The target is a nucleotidyltransferase family protein from Spirosoma.

Target sequence: MLMLTFDTKGILLPGVHWLTWQEVYNNFGYNQYRRNLLFGMMIGLNSLKQVGCQEVYIDGSFATQKQLPGDFDICYEDSTMDFDQLEIIDPTILSFENLRAAQKGKYGGEFFPMTAVAAPPDITYFEFFQIDKNTGDPKGIVGLKLATT

Starting binder: MTSEEARKALNEVIELFRRARESGGKDFDSDLAADLLKKLAESPNISEFDRELVDFIAEPLSE

Predicted starting complex, target first:
């Protein structure tokens, strides 16, 4: 079982830390609040997998030692996905209106294409979540493979 | 079960648990959920990731 390394502030060391779903549960699902977030995360991950998504990145305050993160943030590798099919099976995951209110209502967290622009001029979500907003320092994120057998 | 049947069963059981959570347990067909989880657990045609999700769904919610 892989256990993550955090710095003295509870932040993951820079880089992508690859975990299985069970390892995500073991490292981050240690209270009921977090397990409820993981359930909502699962709903979105299942939709992404069905349309060809092969990996995602769990980031934001969920991917820290914060006891009660407000939600979760996922950015996903979008280059292999069938977005027409995704719109059919789970249109909510493609809703970005009203600060992603529909996503928050359905999943309890947010899903972003990793290459979409998060901040001007061209900072992608993948880059954005690897920077600690309080210090500007690099920080780590969690990678999760969704590949089918 | 076939891979397509397993995918549909996984989708159905996730939806059952989602509706149960939204209704405070009032909208939950527990017999169907148990049957789907058992069939998924016995299926040779689901991915390792999908098996991990089945195990996660099958965990009892703590009080």
């Amino acid at each position: 079982m892989l256990m993550l390394t955090f710095d003295t502030k509870g932040i993951l060391l820079p880089g992508v830390h690859w975990l299985t779903w069970q390892e995500v549960y073991n490292n981050f699902g240690y209270n009921q609040y977090r397990r409820n977030l993981l359930f909502g995360m699962m709903i979105g991950l299942n939709s992404l997998k069905q349309v060809g998504c092969q990996e995602v990145y769990i980031d934001g305050s969920f991917a820290t030692q914060k006891q009660l993160p407000g939600d979760f943030d996922i950015c996903y590798e979008d280059s292999t996905m069938d977005f027409d099919q995704l719109e059919i099976i789970d249109p909510t995951i493609l809703s970005f209106e009203n600060l992603r209110a529909a996503q928050k209502g359905k999943y309890g967290g947010e899903f972003f294409p990793m290459t979409a622009v998060a901040a001007p001029p061209d900072i992608t979500y993948f880059e954005f979540f690897q920077i600690d907003k309080n210090t500007g320092d690099p920080k780590g994120i969690v990678g999760l493979k969704l590949a089918t057998t | 079960m076939t891979s397509e049947e397993a995918r549909k069963a996984l989708n159905e059981v996730i939806e059952l648990f989602r509706r149960a959570r939204e209704s405070g347990g009032k909208d939950f067909d527990s017999d169907l959920a148990a049957d789907l989880l058992k069939k998924l657990a016995e299926s040779p045609n689901i991915s390792e990731f999908d098996r991990e999700l089945v195990d996660f769904i099958a965990e009892p919610l703590s009080e």

Every structure and outcome here is a computed prediction, and no binding has been measured.

Q: Round 1 tries L10Q/N11F in the binder's first helix. L10 grazes target N46, and N11 hydrogen-bonds to target N46 and Q50. What happens?

A: Predicted binding is much weaker, with no reliable placement on the target, so the starting design remains the current lead. Phenylalanine cannot form asparagine's side-chain hydrogen bonds, and a polar residue at 10 may unsettle the binder's fold.

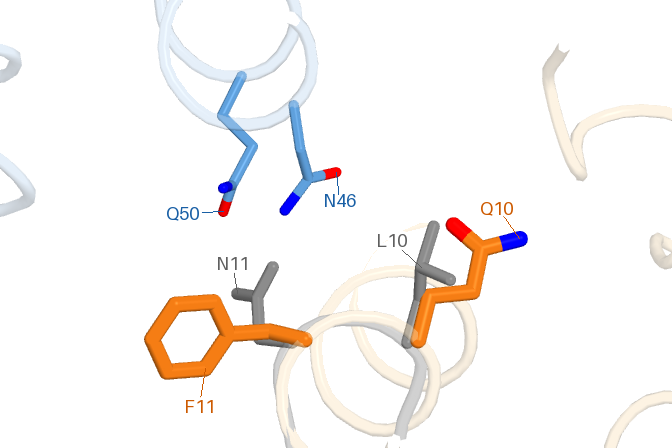
L10Q/N11F overlaid on the earlier pose near target N46 and Q50, with old side chains gray, new ones orange and target residues blue. Dashes in these pictures mark polar contacts in a single prediction; the text follows the consensus of the predictions, so the two can differ.

Q: Binder L10 lightly touches target N46, as L61 in the third helix does target Q32. How does L10Y/L61F fare in round 2?

A: It comes out far behind in the prediction, and its position is uncertain. The larger rings may not fit where the leucines sit.

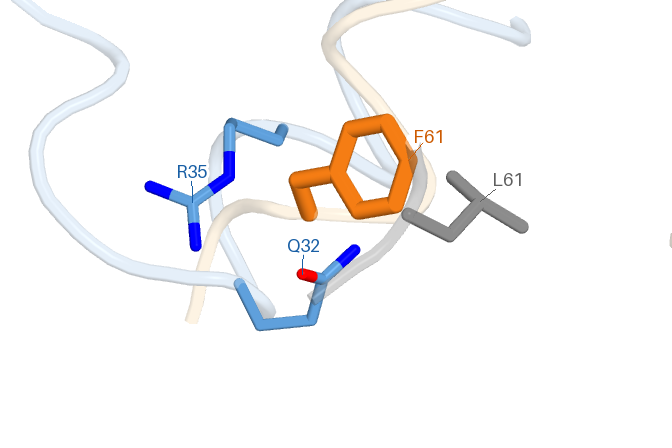
L61F overlaid on the earlier pose, with target Q32 and R35.

Q: Round 3 makes I14V/E42A/F49L/E52G. Binder I14 meets target M42 and N46, while E42 in the second helix has no steady partner. In the third helix, F49 covers target W21, L45, K49, L144 and L146, and E52 touches target W21 and hydrogen-bonds to T20 and the Q22 backbone. What is the effect?

A: The set is predicted to weaken binding greatly, leaving no trustworthy pose. Shrinking several contact residues together probably removes too much surface.

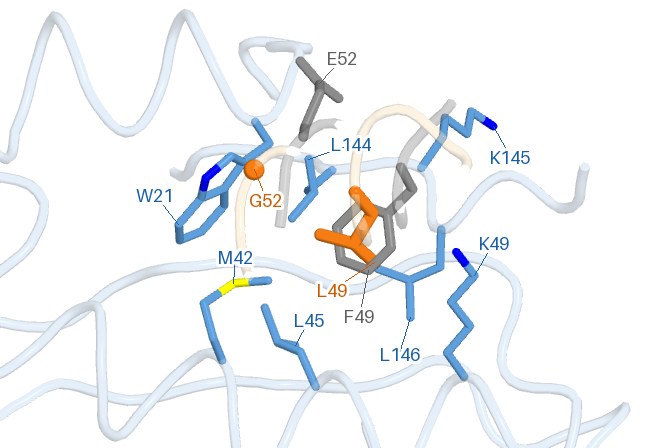
F49L/E52G with target W21, L45, K49, L144 and L146.

Q: Binder L53, in the third helix, rests against target W21 and M42, while binder D55 and E63 make no lasting contact. What does L53F/D55Y/E63Q do in round 4?

A: Predicted binding is stronger, and this becomes the current lead. F53 keeps target W21 and M42 and adds L45 and N46, although binder F49 lets go of target W21 and L45. The ring probably fills this largely hydrophobic patch better. Binder Y55 and Q63 stay off the interface, but their contribution cannot be separated.

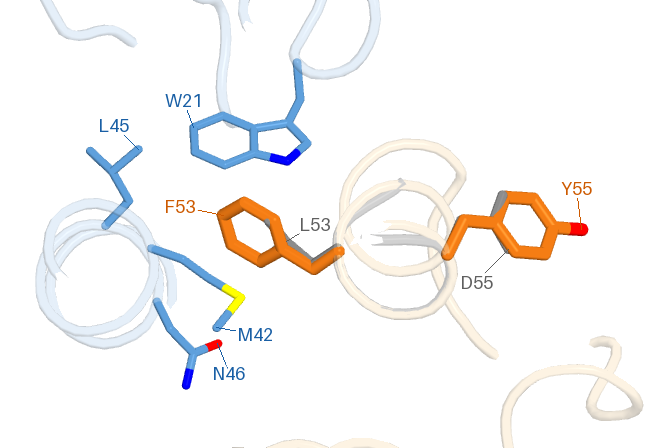
L53F/D55Y with target W21, M42, L45 and N46.

Q: Round 5 brings R18K/R21W/E52M. In the first helix, binder R18 leans on target I43, and R21 touches target F39 and hydrogen-bonds to the N36 backbone. Binder E52 bonds to the backbone of target W21 and Q22. Does this help or hurt?

A: It is expected to hurt badly, and no dependable complex emerges. Losing polar contacts from both helices may be responsible.

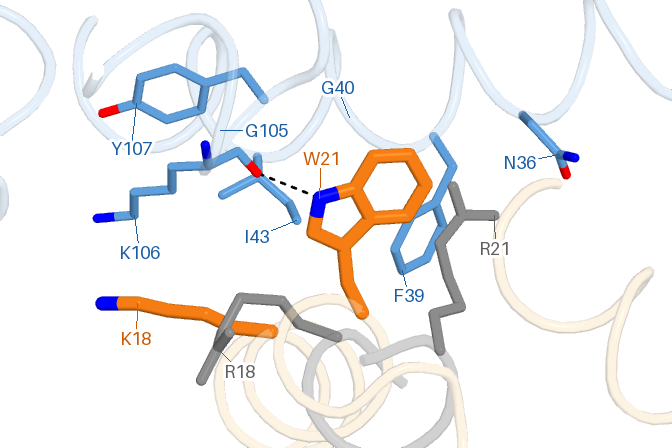
R18K/R21W with target N36, F39 and I43.

Q: Binder R7 hydrogen-bonds to target N46, touches Q50 and lies near the like-charged K49. Binder I14 and F53 both contact target M42 and N46. What follows from R7Y/I14L/F53V in round 6?

A: The variant is far inferior by the score, with its docking unresolved. Valine likely leaves much of the F53 space empty, though the other changes may also cost something.

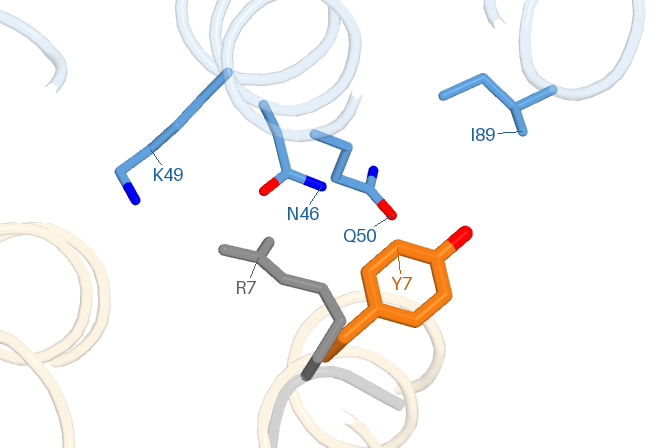
R7Y overlaid on the earlier pose, with target N46, K49 and Q50.

Q: Round 7 tests R18D/R21E/S47W/F56A. The binder's arginines lie against target I43 and F39, its loop residue S47 brushes target K49, and its F56 nestles among target W21, Y25, L38, F39 and M42. What is predicted?

A: Much weaker binding is predicted, without a settled pose. Alanine presumably vacates a hydrophobic pocket, and short acidic side chains are poor substitutes for arginine's long stem.

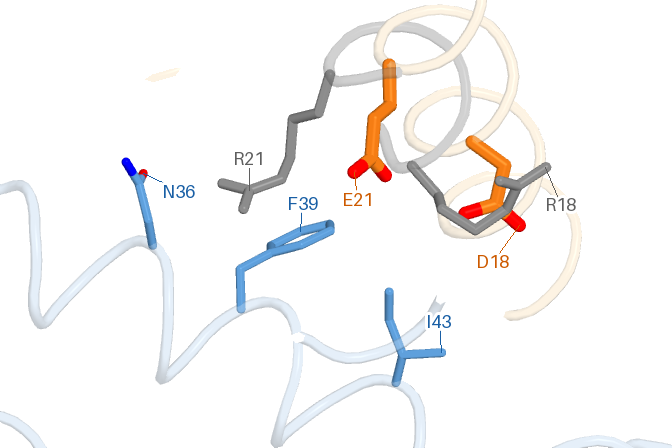
R18D/R21E overlaid on the earlier pose, with target N36, F39 and I43.

Q: What about L10M/F49I/F56W/E59D in round 8? Binder L10 and E59 skim target N46 and Y25 respectively, F49 meets target K49, L144 and L146, and F56 occupies its pocket.

A: The design falls far behind in the prediction and cannot be placed reliably. Each change keeps its broad chemical class, so shape may be the problem, with tryptophan perhaps too large for the pocket.

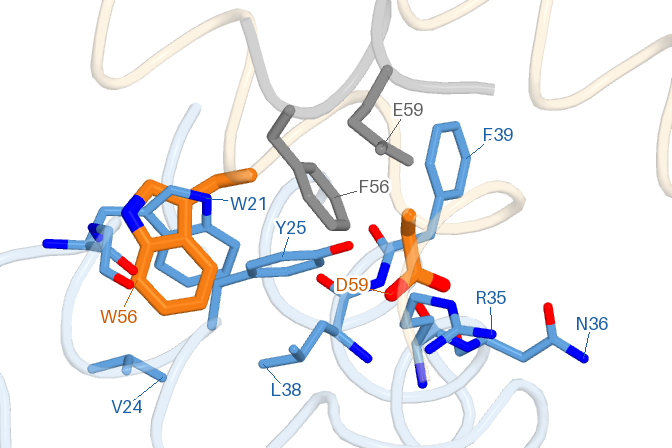
F56W/E59D overlaid on the earlier pose, with target W21, Y25, L38 and F39.

Q: Round 9 applies R18M/R21L/S47W. Binder R18 contacts target I43, R21 contacts target F39 and N36, and S47 just reaches target K49. How do hydrophobic replacements do?

A: They are predicted to weaken binding sharply, and the arrangement is unclear. The arginines may supply useful reach or charge, or tryptophan may crowd the loop.

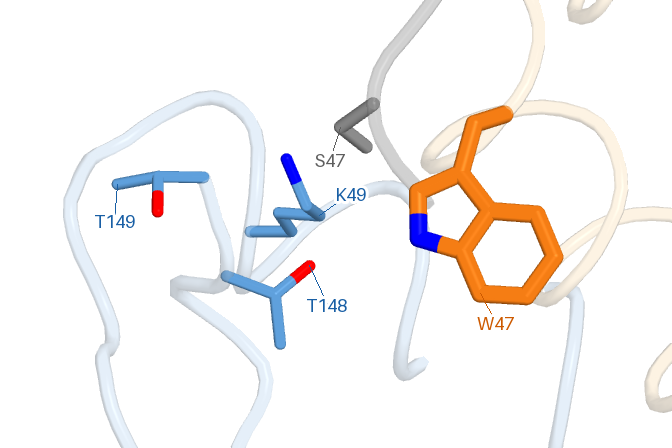
S47W overlaid on the earlier pose, with target K49, T148 and T149.

Q: Binder R18 sits against target I43, and E48, early in the third helix, has no regular target partner. Where does R18I/E48G land in round 10?

A: It is far inferior by the score. I18 still touches target I43, and binder D50 gains contact with target K49, so the contacts do not explain the result. Glycine might destabilize the helix.

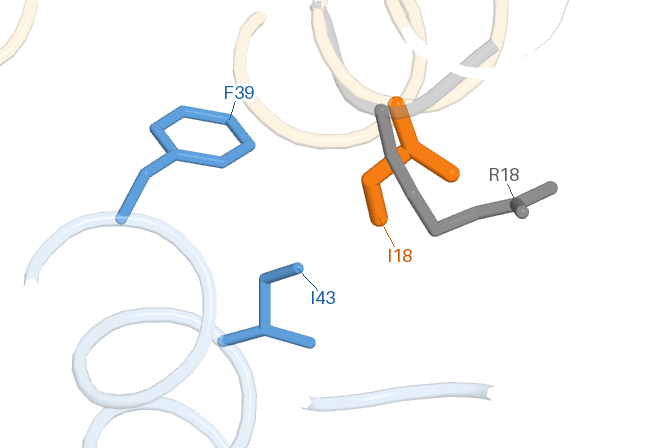
R18I with target F39 and I43.

Q: Round 11 uses R18Y/F56M, changing the binder's contact with target I43 and its ring between target W21, Y25, L38, F39 and M42. What results?

A: Predicted binding drops steeply, with no clear binding mode. Flexible methionine may fill the pocket less well than a flat ring, though tyrosine could share the blame.

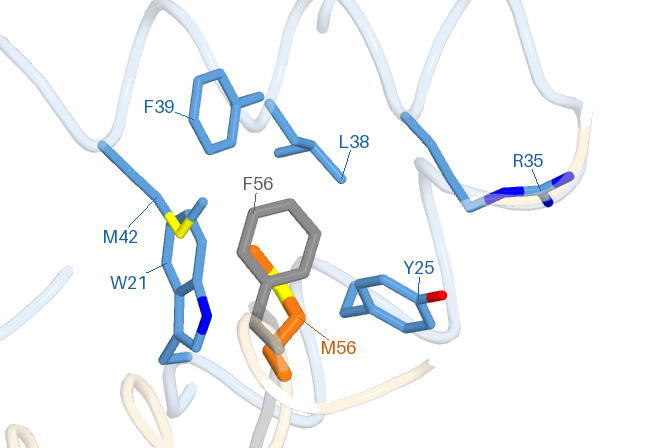
F56M with target W21, Y25, L38, F39 and M42.

Q: Binder L10 grazes target N46, while binder E52, F53 and F56 gather around target W21, the rings also touching target M42. How does L10W/E52Y/F53P/F56E perform in round 12?

A: It comes out far behind in the prediction, lacking a credible pose. Proline probably disrupts the third helix, and glutamate brings a charge to a nonpolar pocket.

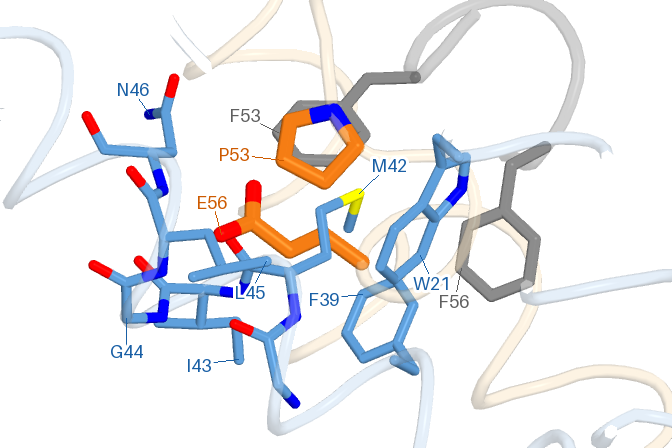
F53P/F56E overlaid on the earlier pose, with target W21, F39, M42 and L45.

Q: Round 13 introduces E48D/E52Y/F53W. Binder E48 is free of steady contact, E52 bonds to the backbone of target W21 and Q22, and F53 meets target W21, M42, L45 and N46. What happens?

A: The changes are expected to hurt greatly, and the interface is left undefined. Tryptophan may exceed the room at 53, especially with another new ring beside it.

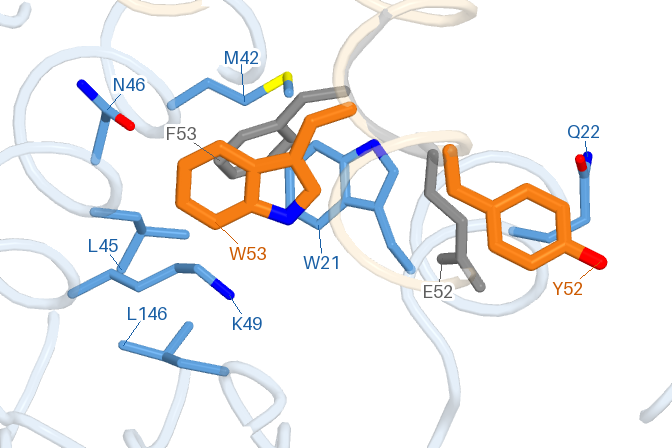
E52Y/F53W with target W21, Q22, M42, L45 and N46.

Q: Binder N11 bonds to target N46 and Q50, F17 touches target F39, D50 forms a salt bridge with target K49, and E59 skims target Y25. What does N11A/F17Y/D50P/E59P give in round 14?

A: Predicted binding is far weaker, and no placement is convincing. The prolines likely distort the third helix, and one also removes the salt bridge's acid.

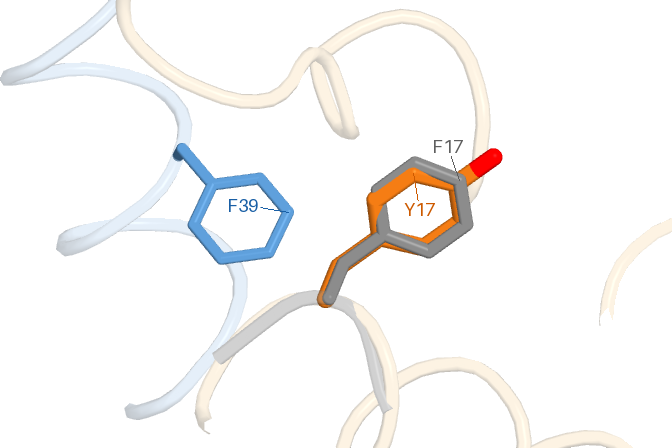
F17Y overlaid on the earlier pose, with target F39.

Q: Round 15 makes F17M/F49L. Binder F17 rests on target F39, and F49 on target K49, L144 and L146. How does this compare with the current lead?

A: It is superior by the score, and both changes carry forward. M17 keeps target F39, while L49 touches target W21 and L146. Binder R7 gains a hydrogen bond to target Q50 and loses its close approach to target K49, which may ease repulsion. Neither changed position seems to need a ring, suggesting that round 3 suffered from its other changes or its different background.

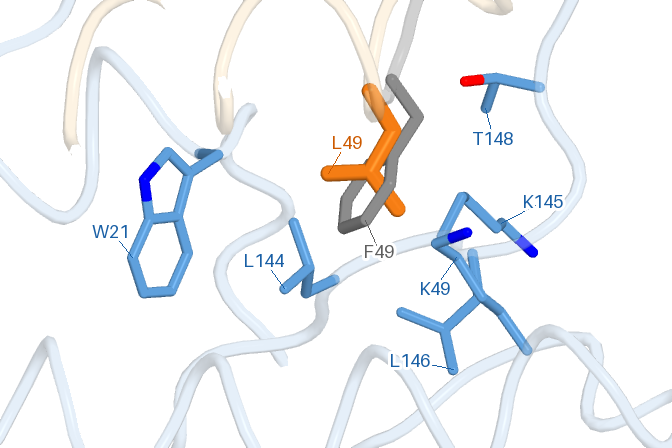
F49L with target W21, K49, L144 and L146.

Q: Binder I14 contacts target M42 and N46, and F53 now contacts target W21, M42, L45 and K49. What comes of I14F/F53V in round 16?

A: The pair is predicted to weaken binding severely, with no firm pose. Extra bulk on the first helix apparently cannot replace bulk removed from the third.

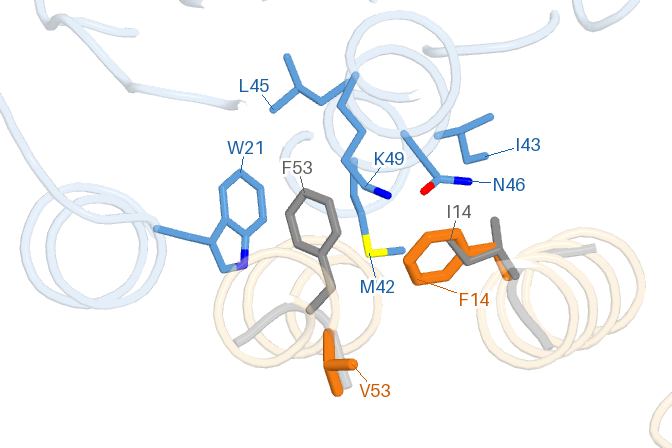
I14F/F53V overlaid on the earlier pose, with target W21, M42, L45 and N46.

Q: Round 17 tries L10V/L16I/E52G/F53L. Binder L10 brushes target N46 and K49, L16 has no steady partner, E52 touches and hydrogen-bonds to target W21, and F53 covers the patch around target M42. What is the outcome?

A: The variant is far inferior by the score, and its orientation is doubtful. Leucine at 53 gives a defined interface in the starting design, but may be insufficient now that binder residue 49 is also smaller. The branched residues at 10 and 16 could also strain the first helix.

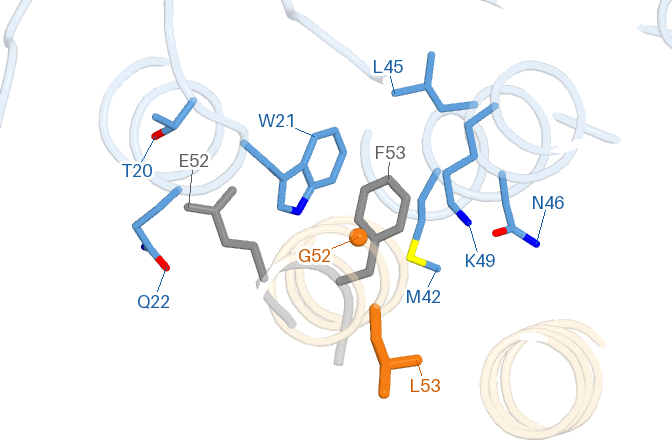
E52G/F53L overlaid on the earlier pose, with target W21, M42, L45 and K49.

Q: Binder N11 hydrogen-bonds to target N46 and Q50, S47 grazes target T148, E52 bonds to the target W21 backbone, and P60 has no lasting contact. How does N11V/S47D/E52G/P60I fare in round 18?

A: It comes out ahead in the prediction and becomes the current lead. D47 forms a salt bridge with target K49, I60 reaches target F39, V11 rests against target Q50, and G52 only skims target W21. The new charge pair and nonpolar contact plausibly outweigh the lost hydrogen bonds, and removing proline may steady the helix. E52G also appears in rounds 3 and 17, so it may merely be tolerated.

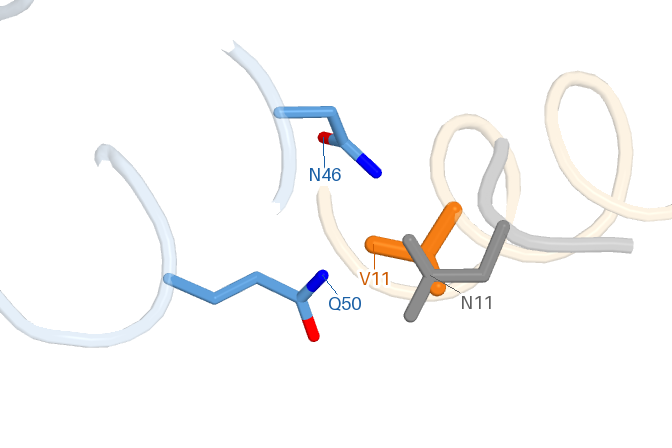
N11V with target N46 and Q50.

Q: Round 19 tests M17N/E48D/F56L/I57T. Binder M17 touches target F39, E48 now meets target T20, F56 fills its pocket, and I57 lies against target M42. What is the effect?

A: Predicted binding is much weaker, so the current lead stands. N17 and D48 hold no steady contact, L56 loses target W21, and T57 touches target F39 instead of M42. Binder I14 also loses target M42. Thinner coverage of the hydrophobic patch is the likely cause.

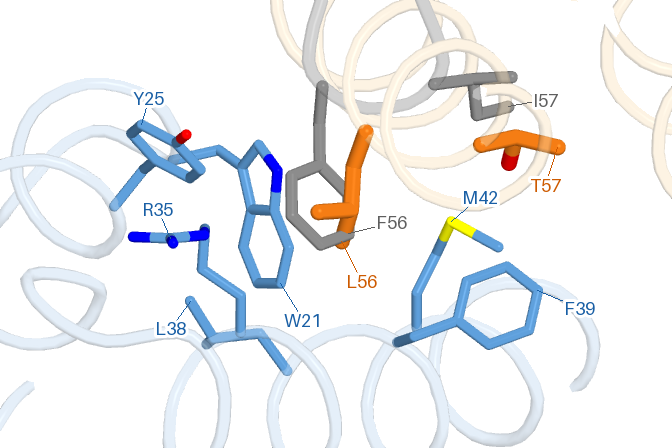
F56L/I57T with target W21, Y25, L38, F39 and M42.

The best design overall comes from round 18 and is far ahead of the start in the prediction. It carries N11V/F17M/S47D/F49L/E52G/L53F/D55Y/P60I/E63Q.

Final binder: MTSEEARKALVEVIELMRRARESGGKDFDSDLAADLLKKLAESPNIDELDRGFVYFIAEILSQ

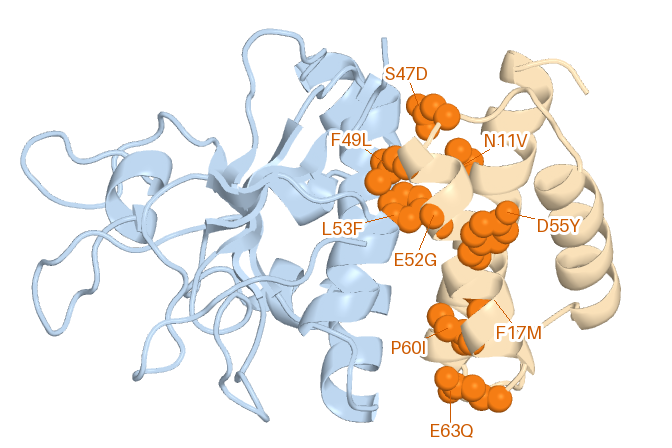
The final complex, with the target pale blue, the binder pale orange and side chains that differ from the start as orange spheres.

For this target, the predictions favor a binder whose first and third helices cover the hydrophobic surface around target W21, F39 and M42. Phenylalanine is preferred at binder 53, against target W21, M42 and L45, and at 56, among target W21, Y25, L38, F39 and M42. Nonaromatic hydrophobic side chains suit the surroundings: binder I14 and I57 on target M42, M17 and I60 on target F39, and L49 on target L144 and L146.

At the rim, the predictions favor acids at binder 47 and 50 to pair with target K49. They also retain arginine at binder 7, hydrogen-bonded to target N46, and at 18 and 21, lying against target I43 and F39. The hydrogen bonds from binder 11 and 52 appear dispensable when other contacts are added.

Designs fare poorly in the predictions when they shrink or enlarge binder F53 or F56, put polar residues on the hydrophobic patch, add proline to the third helix, or replace binder L10, I14, R18 or R21. Every round combines changes, so these preferences are inferred from patterns across the variants.